# Shaping a minibinder against a gamma carbonic anhydrase family protein

Target, a gamma carbonic anhydrase family protein from Actinomycetota: MAIYALGELEPTLGNDVYVHPDATVIGNVTLGDGASVWPGAVLRGDYGTISIGARTNIQDGTVIHCTPIDPTTIGAGCVVGHNAHIEGSTIGDNCLIASGSVVLNGSVIGSGAVVGAGAVVPFKFEVPSRAMALGVPAKVRAGFEVPEDHVELNVEMYYHNAQYYRTALRRLDEPDTRA

Starting binder, 72 residues long: MFERIKALKEQARKNNSPLQFLQGLVDLADSDVEFQLALFSGEISIEEIVEDLDNGEFEKAIKEHYKKFQGR

Co-folded model of the target and the binder:
């Protein structure tokens, strides 16, 4: 119900992947082991490929698309917050793509980096590893390096919550199927 | 910022949910730029916030949940 083939394009899910029933995953999308996709999120791999690394969570309402020229790659152990928009970006491991942010085509987000809440990373812009980018358009913040393991608590909590949702989520209303 | 953390704890206490406090911290880290700047500059850490809680029964429960997520 949440997971669709588009012709020959089929998603590939690793072990312990959770896709919420109200999420939408279409076509050429790879979800690594322990990744999770939450209500209202849309991963649409129709024009190109989307690859999501192990234990990465794609939170509520986030939209991920791609193009033939700019596939979307998100590494392992990332947090993609609520209502983000990612299109055609290469994102490393252990990143935070915070709520409400926009990450555009050809951009590169280094491992351990943070794209701050509401930021817009423009076309082909590079955020260095363990840097923080903020604002519209996003600028790299000078004067500090993001701590290692800055997303570990979030990643662990979402992994455990996904396991809980697998068994504890129960729909109380049925769609009207009386034809 | 300190006021936001205090408010999170009091709300979690009202709901009798130590886990909700940790969820609130994670939500701030994801959505609140002032908290992000403090956190990701190294000025504060989630570990310090949790360790600096007093030793009340509720606060001890928060610390136990935190340890589980850290694999301890």
């Amino acid at each position: 119900m949440a997971i669709y083939a588009l012709g020959e394009l089929e998603p590939t899910l690793g072990n312990d992947v959770y896709v919420h029933p109200d999420a939408t995953v279409i076509g050429n999308v790879t979800l690594g082991d322990g990744a999770s996709v939450w209500p209202g999120a849309v991963l649409r791999g129709d024009y190109g490929t989307i690859s999501i690394g192990a234990r990465t969570n794609i939170q509520d309402g986030t939209v991920i698309h791609c193009t033939p020229i700019d596939p979307t790659t998100i590494g392992a152990g990332c947090v993609v917050g609520h209502n983000a928009h990612i299109e055609g970006s290469t994102i490393g491991d252990n990143c935070l793509i915070a709520s409400g942010s926009v990450v555009l085509n050809g951009s590169v987000i280094g491992s351990g980096a943070v794209v701050g809440a509401g930021a817009v990373v423009p076309f082909k812009f590079e955020v260095p590893s363990r840097a923080m980018a903020l604002g519209v358009p996003a600028k790299v913040r000078a004067g500090f390096e993001v701590p290692e393991d800055h997303v570990e608590l979030n990643v662990e909590m979402y992994y455990h919550n996904a396991q809980y949702y697998r068994t504890a989520l129960r729909r109380l209303d049925e769609p009207d199927t009386r034809a | 910022m300190f006021e936001r953390i205090k408010a999170l704890k009091e709300q979690a206490r009202k709901n009798n949910s130590p886990l909700q406090f940790l969820q609130g911290l994670v939500d701030l880290a994801d959505s609140d730029v002032e908290f992000q700047l403090a956190l990701f500059s190294g000025e504060i850490s989630i570990e310090e916030i949790v360790e600096d809680l007093d030793n009340g029964e509720f606060e001890k429960a928060i610390k136990e949940h935190y340890k589980k997520f850290q694999g301890r």

The site combines a target helix, which presents Leu153, Asn154 and Met157, with loops carrying nonpolar residues such as Leu96, Val114 and Met132 and polar ones such as Gln59 and Ser99. All structures and outcomes here are computed, and none reflects measured binding. Each trial makes substitutions in the template, meaning the best design so far, and is compared with it.

## The loop surface and the neighbouring helix

Problem: What happens with A29F in binder helix 2 and S41W in helix 3?

Solution: The pair scores far below the template. Binder Ala29 only grazes target Leu96, while Ser41 rests against target Phe144. Large rings may not fit where these small side chains sit, but the variant cannot be placed reliably on the target, and neither substitution can be blamed alone.

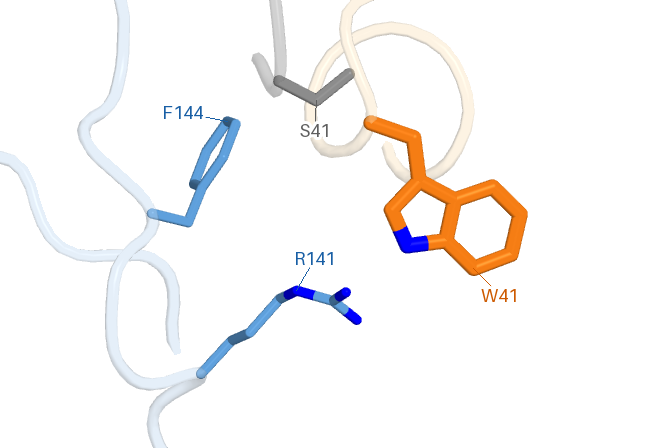
S41W beside target Arg141 and Phe144, with the old side chain gray, the new one orange and target residues blue. Only one of the repeated predictions is pictured each time, with dashes for its possible hydrogen bonds; the description keeps to bonds found in a majority of the models.

Problem: How do Q23H and D30P, both in helix 2, fare?

Solution: They score far below the template. Binder Gln23 lies against target Met157, and Asp30 hydrogen-bonds to target Ser99 through both backbone and side chain. Proline lacks a backbone NH and a polar side chain, so it plausibly disrupts those bonds. The new contacts are uncertain, and histidine may contribute.

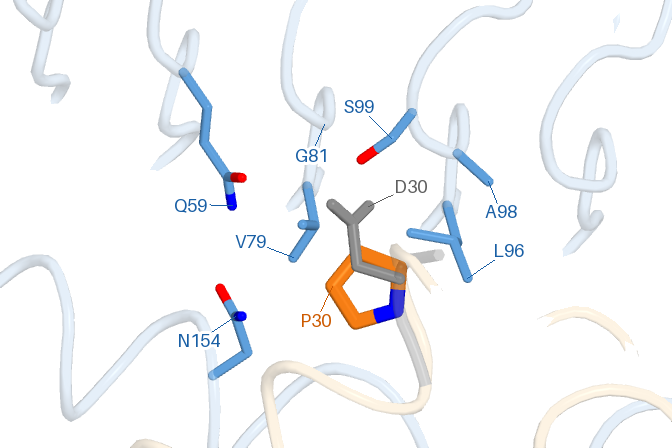
D30P among target residues including Gln59, Ser99 and Asn154.

Problem: What do V26T in helix 2 and F40T in helix 3 do?

Solution: This variant scores far below the template. Binder Val26 touches target Leu153 and Asn154, and Phe40 nestles among target Leu96, Val114, Met132, Val146 and His150. No dependable arrangement emerges with the threonines, which add polarity at both positions and probably leave the ring's space unfilled.

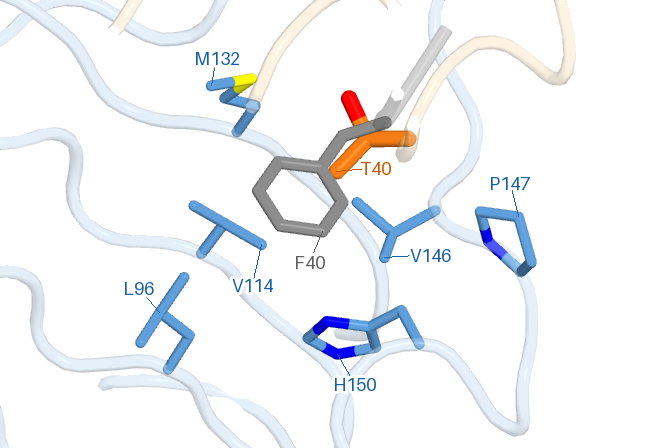
F40T with target Leu96, Val114, Met132, Val146, Pro147 and His150.

Problem: What about F40W together with F69Y in helix 5?

Solution: The result is far below the template. Binder Phe40 sits in its largely nonpolar pocket, while Phe69 lies along target Leu153, Glu156, Met157 and His160. Both replacements remain aromatic, yet the variant's position becomes uncertain. Tryptophan's bulk, tyrosine's hydroxyl or both may be hard to accommodate.

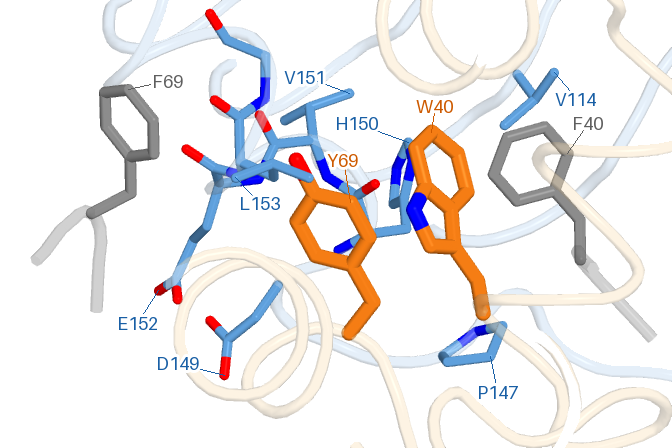
F40W and F69Y, overlaid on the earlier pose, near target residues including Val114, His150 and Leu153.

Problem: How does Q36I in helix 3 compare?

Solution: On its own, it scores far below the template. Binder Gln36 hydrogen-bonds to the backbone of target Ala117 and leans on Met132. Isoleucine's side chain cannot form that bond, which suggests a lost polar anchor, although its own contacts cannot be trusted.

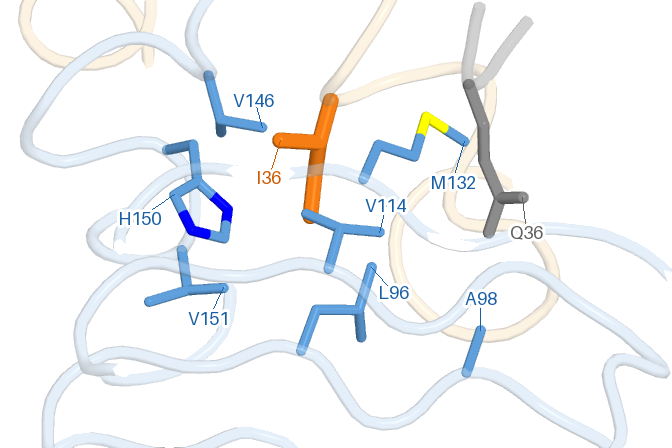
Q36I, overlaid on the earlier pose, with target residues including Leu96, Val114 and Met132.

Problem: What follows from S31A in helix 2 and F69H in helix 5?

Solution: Together they score far below the template. Binder Ser31 only brushes target Ser99 and Ala117, whereas Phe69 covers a stretch of the target helix. A smaller, more polar histidine may cover it poorly, but no reliable complex is predicted, and losing the serine hydroxyl could also matter.

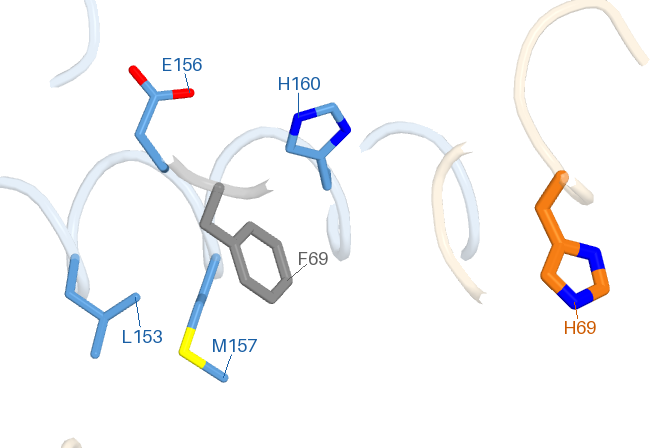
F69H, overlaid on the earlier pose, beside target Leu153, Glu156, Met157 and His160.

## Around target Ser99 and Leu134

Problem: What is the effect of D30Q in helix 2?

Solution: It scores above the template and is carried forward. Binder Asp30 directs its hydrogen bonds at target Ser99. Gln30 still holds Ser99 through its backbone, while its side chain bonds to target Gln59, His82 and Asn154. The longer, neutral amide can both donate and accept hydrogen bonds, which likely lets it link the loops to the target helix.

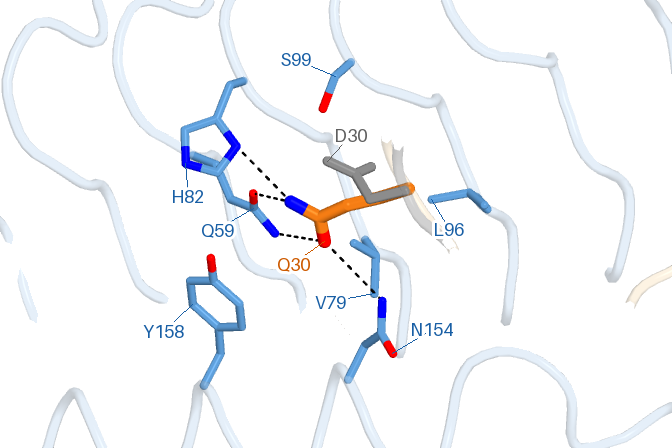
D30Q with target residues including Gln59, His82, Ser99 and Asn154.

Problem: How do L22I in helix 2 and L37F in helix 3 perform?

Solution: The pair scores below the template. Binder residue 22 shifts from target Met157 to Leu153, and residue 37 keeps target Met132 but trades Leu134 for Phe144. The contacts stay nonpolar, so shape may explain the decline, though either substitution could be responsible.

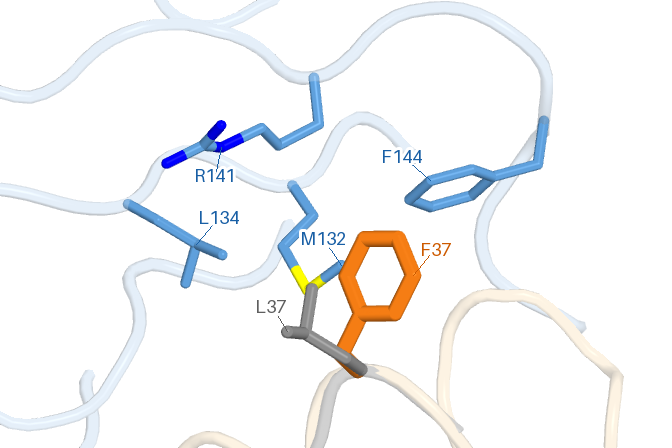
L37F beside target Met132, Leu134, Arg141 and Phe144.

## Along the target helix

Problem: What does L19V in helix 2 do?

Solution: It scores about level with the template and is not kept. Leucine and valine both only skim target Met157, so shortening this side chain appears to change little.

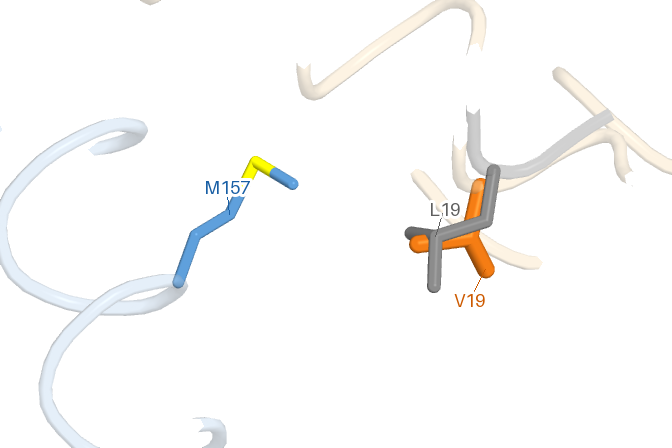
L19V near target Met157.

Problem: What comes of V26I in helix 2 with Q70L in helix 5?

Solution: The design scores above the template, and both substitutions are kept. Binder Ile26 retains valine's contacts with target Leu153 and Asn154 and also reaches Met157 and Tyr158. Binder Gln70 has no lasting partner, whereas Leu70 rests on target Glu152. Both plausibly extend the packing along the helix, and their shares cannot be separated.

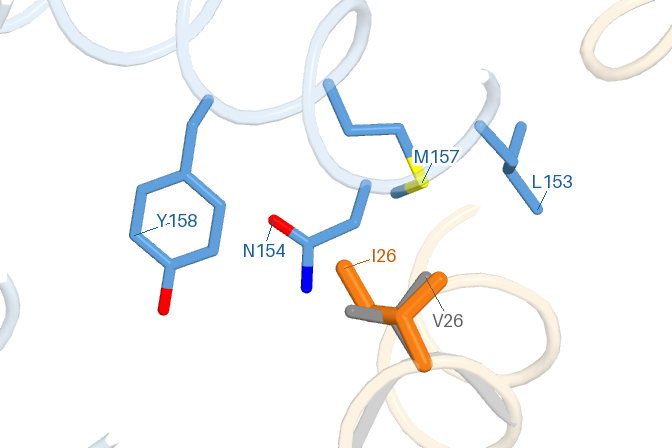
V26I with target Leu153, Asn154, Met157 and Tyr158.

Problem: Where does L70Y in helix 5 land?

Solution: It scores below the template, so Leu70 stays. Leucine's contact with target Glu152 dwindles to a glancing touch with tyrosine. The aliphatic side chain may settle against glutamate's carbon stem more easily than a rigid ring does.

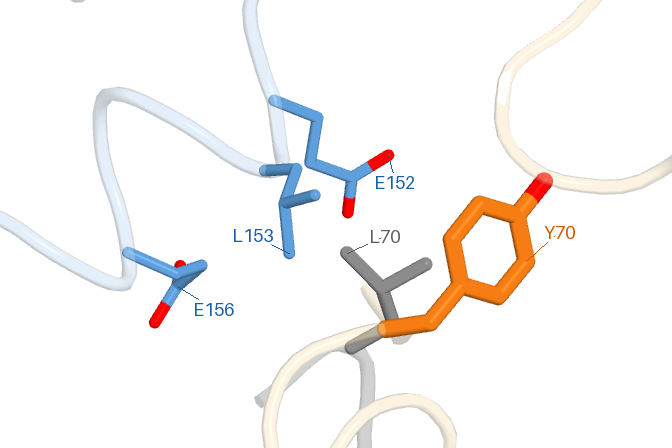
L70Y beside target Glu152, Leu153 and Glu156.

## The binder's loops and adjoining helices

Problem: How does the design respond to D32E in a loop and Q36V in helix 3?

Solution: It scores far below the template. Binder Asp32 makes only slight contact with target Ala117, whose backbone is Gln36's hydrogen-bond partner. The variant has no trustworthy placement. As with Q36I, a branched nonpolar side chain gives up that bond, a likely cause, although D32E may add to the loss.

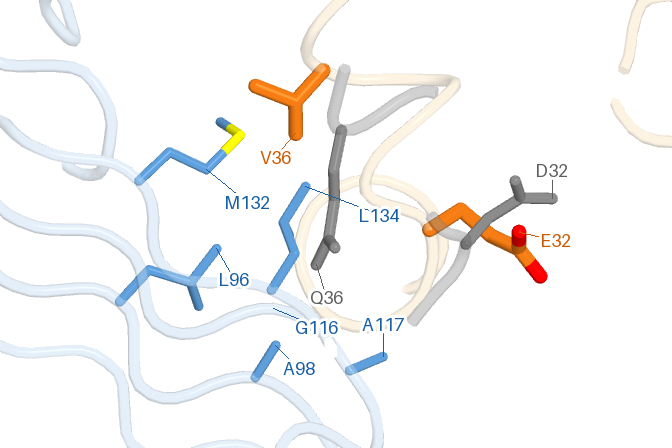
Q36V and D32E near target residues including Gly116, Ala117 and Met132.

Problem: What happens with I26F in helix 2 and G42Y in a loop?

Solution: This combination scores far below the template. Binder Ile26 fits against the target helix, and Gly42 just reaches target Pro147. Phenylalanine may crowd the helix, or tyrosine may restrict a loop that relies on glycine's flexibility. The modelled complex is too uncertain to tell.

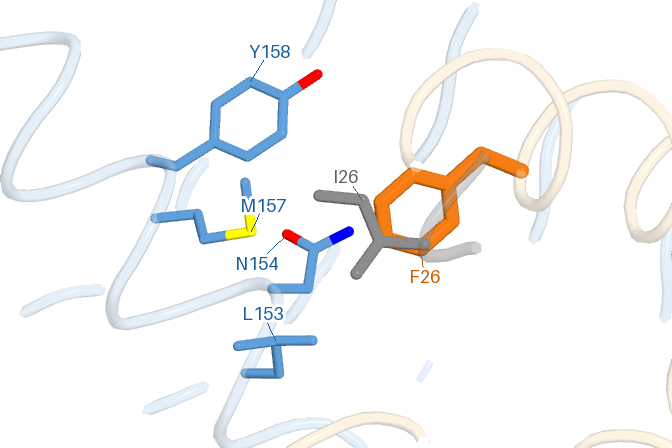
I26F, overlaid on the earlier pose, with target Leu153, Asn154, Met157 and Tyr158.

## Binder helices 1 and 2 and their linker

Problem: What does the loop substitution S17D bring?

Solution: It scores about the same as the template, which keeps Ser17. Neither serine nor aspartate holds a steady contact with the target, so the added charge seems to have no partner there.

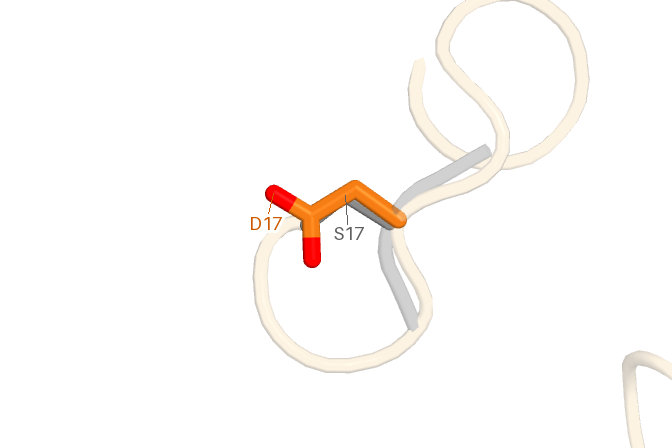
S17D, with no target residue close enough to draw.

Problem: How does L8I in helix 1 fare?

Solution: The outcome is essentially unchanged, and Leu8 remains. Neither side chain engages the target consistently, which probably explains why the difference in branching goes unnoticed.

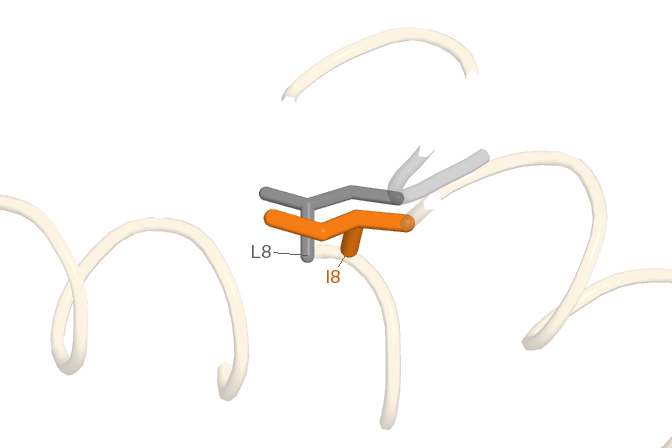
L8I, with no target residue near enough to show.

Problem: What results from pairing L19V with Q23W in helix 2?

Solution: The pair scores above the template, and both are carried forward. Binder residue 19 still only grazes target Met157. Where Gln23 touches just Met157, Trp23 spreads across target Met157, Tyr158 and Asn161. Since L19V alone makes little difference on an earlier template, the broad indole ring is the likely source of the gain.

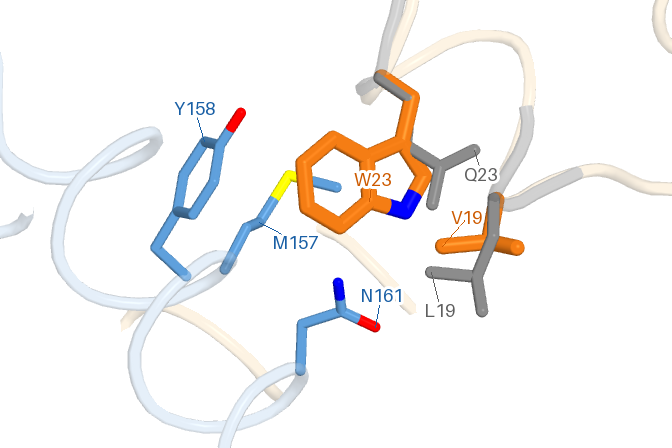
Q23W and L19V beside target Met157, Tyr158 and Asn161.

## The whole interface

The best design carries L19V, Q23W, V26I, D30Q and Q70L. It scores far above the starting binder, and its interface is predicted with confidence.

Final sequence: MFERIKALKEQARKNNSPVQFLWGLIDLAQSDVEFQLALFSGEISIEEIVEDLDNGEFEKAIKEHYKKFLGR

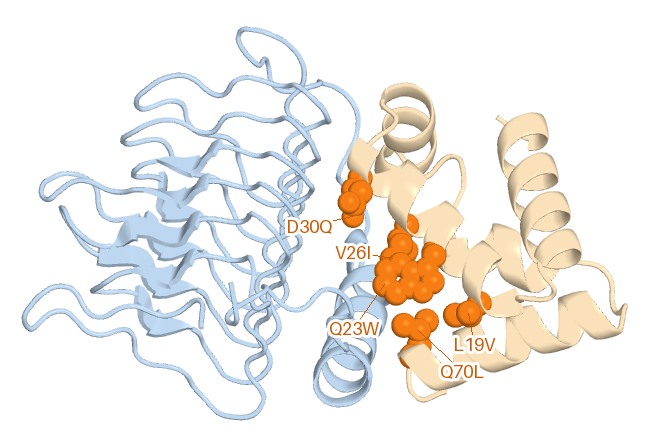
The final complex, with the target pale blue, the binder pale orange and side chains that differ from the start as orange spheres.

Along the target helix, the predictions favor broad, mostly nonpolar coverage: a large ring at binder position 23, a medium branched side chain at 26, phenylalanine at 69 and leucines at 22 and 70. Toward the target loops, they favor binder Phe40 in the pocket around target Val114 and Met132, with binder Leu37 on target Leu134. They also favor glutamines as polar anchors, at 30 to reach target Gln59 and Asn154 while its backbone holds Ser99, and at 36 to bond to the backbone of target Ala117.

The predictions disfavor branched nonpolar residues at binder position 36 and tyrosine at 70. On the less direct evidence of paired substitutions, they also argue against proline at 30, threonine at 26, replacing Phe40 or Phe69, and large rings at 26, 29, 41 or 42. The substitutions tried at 8, 17 and 19 make little predicted difference.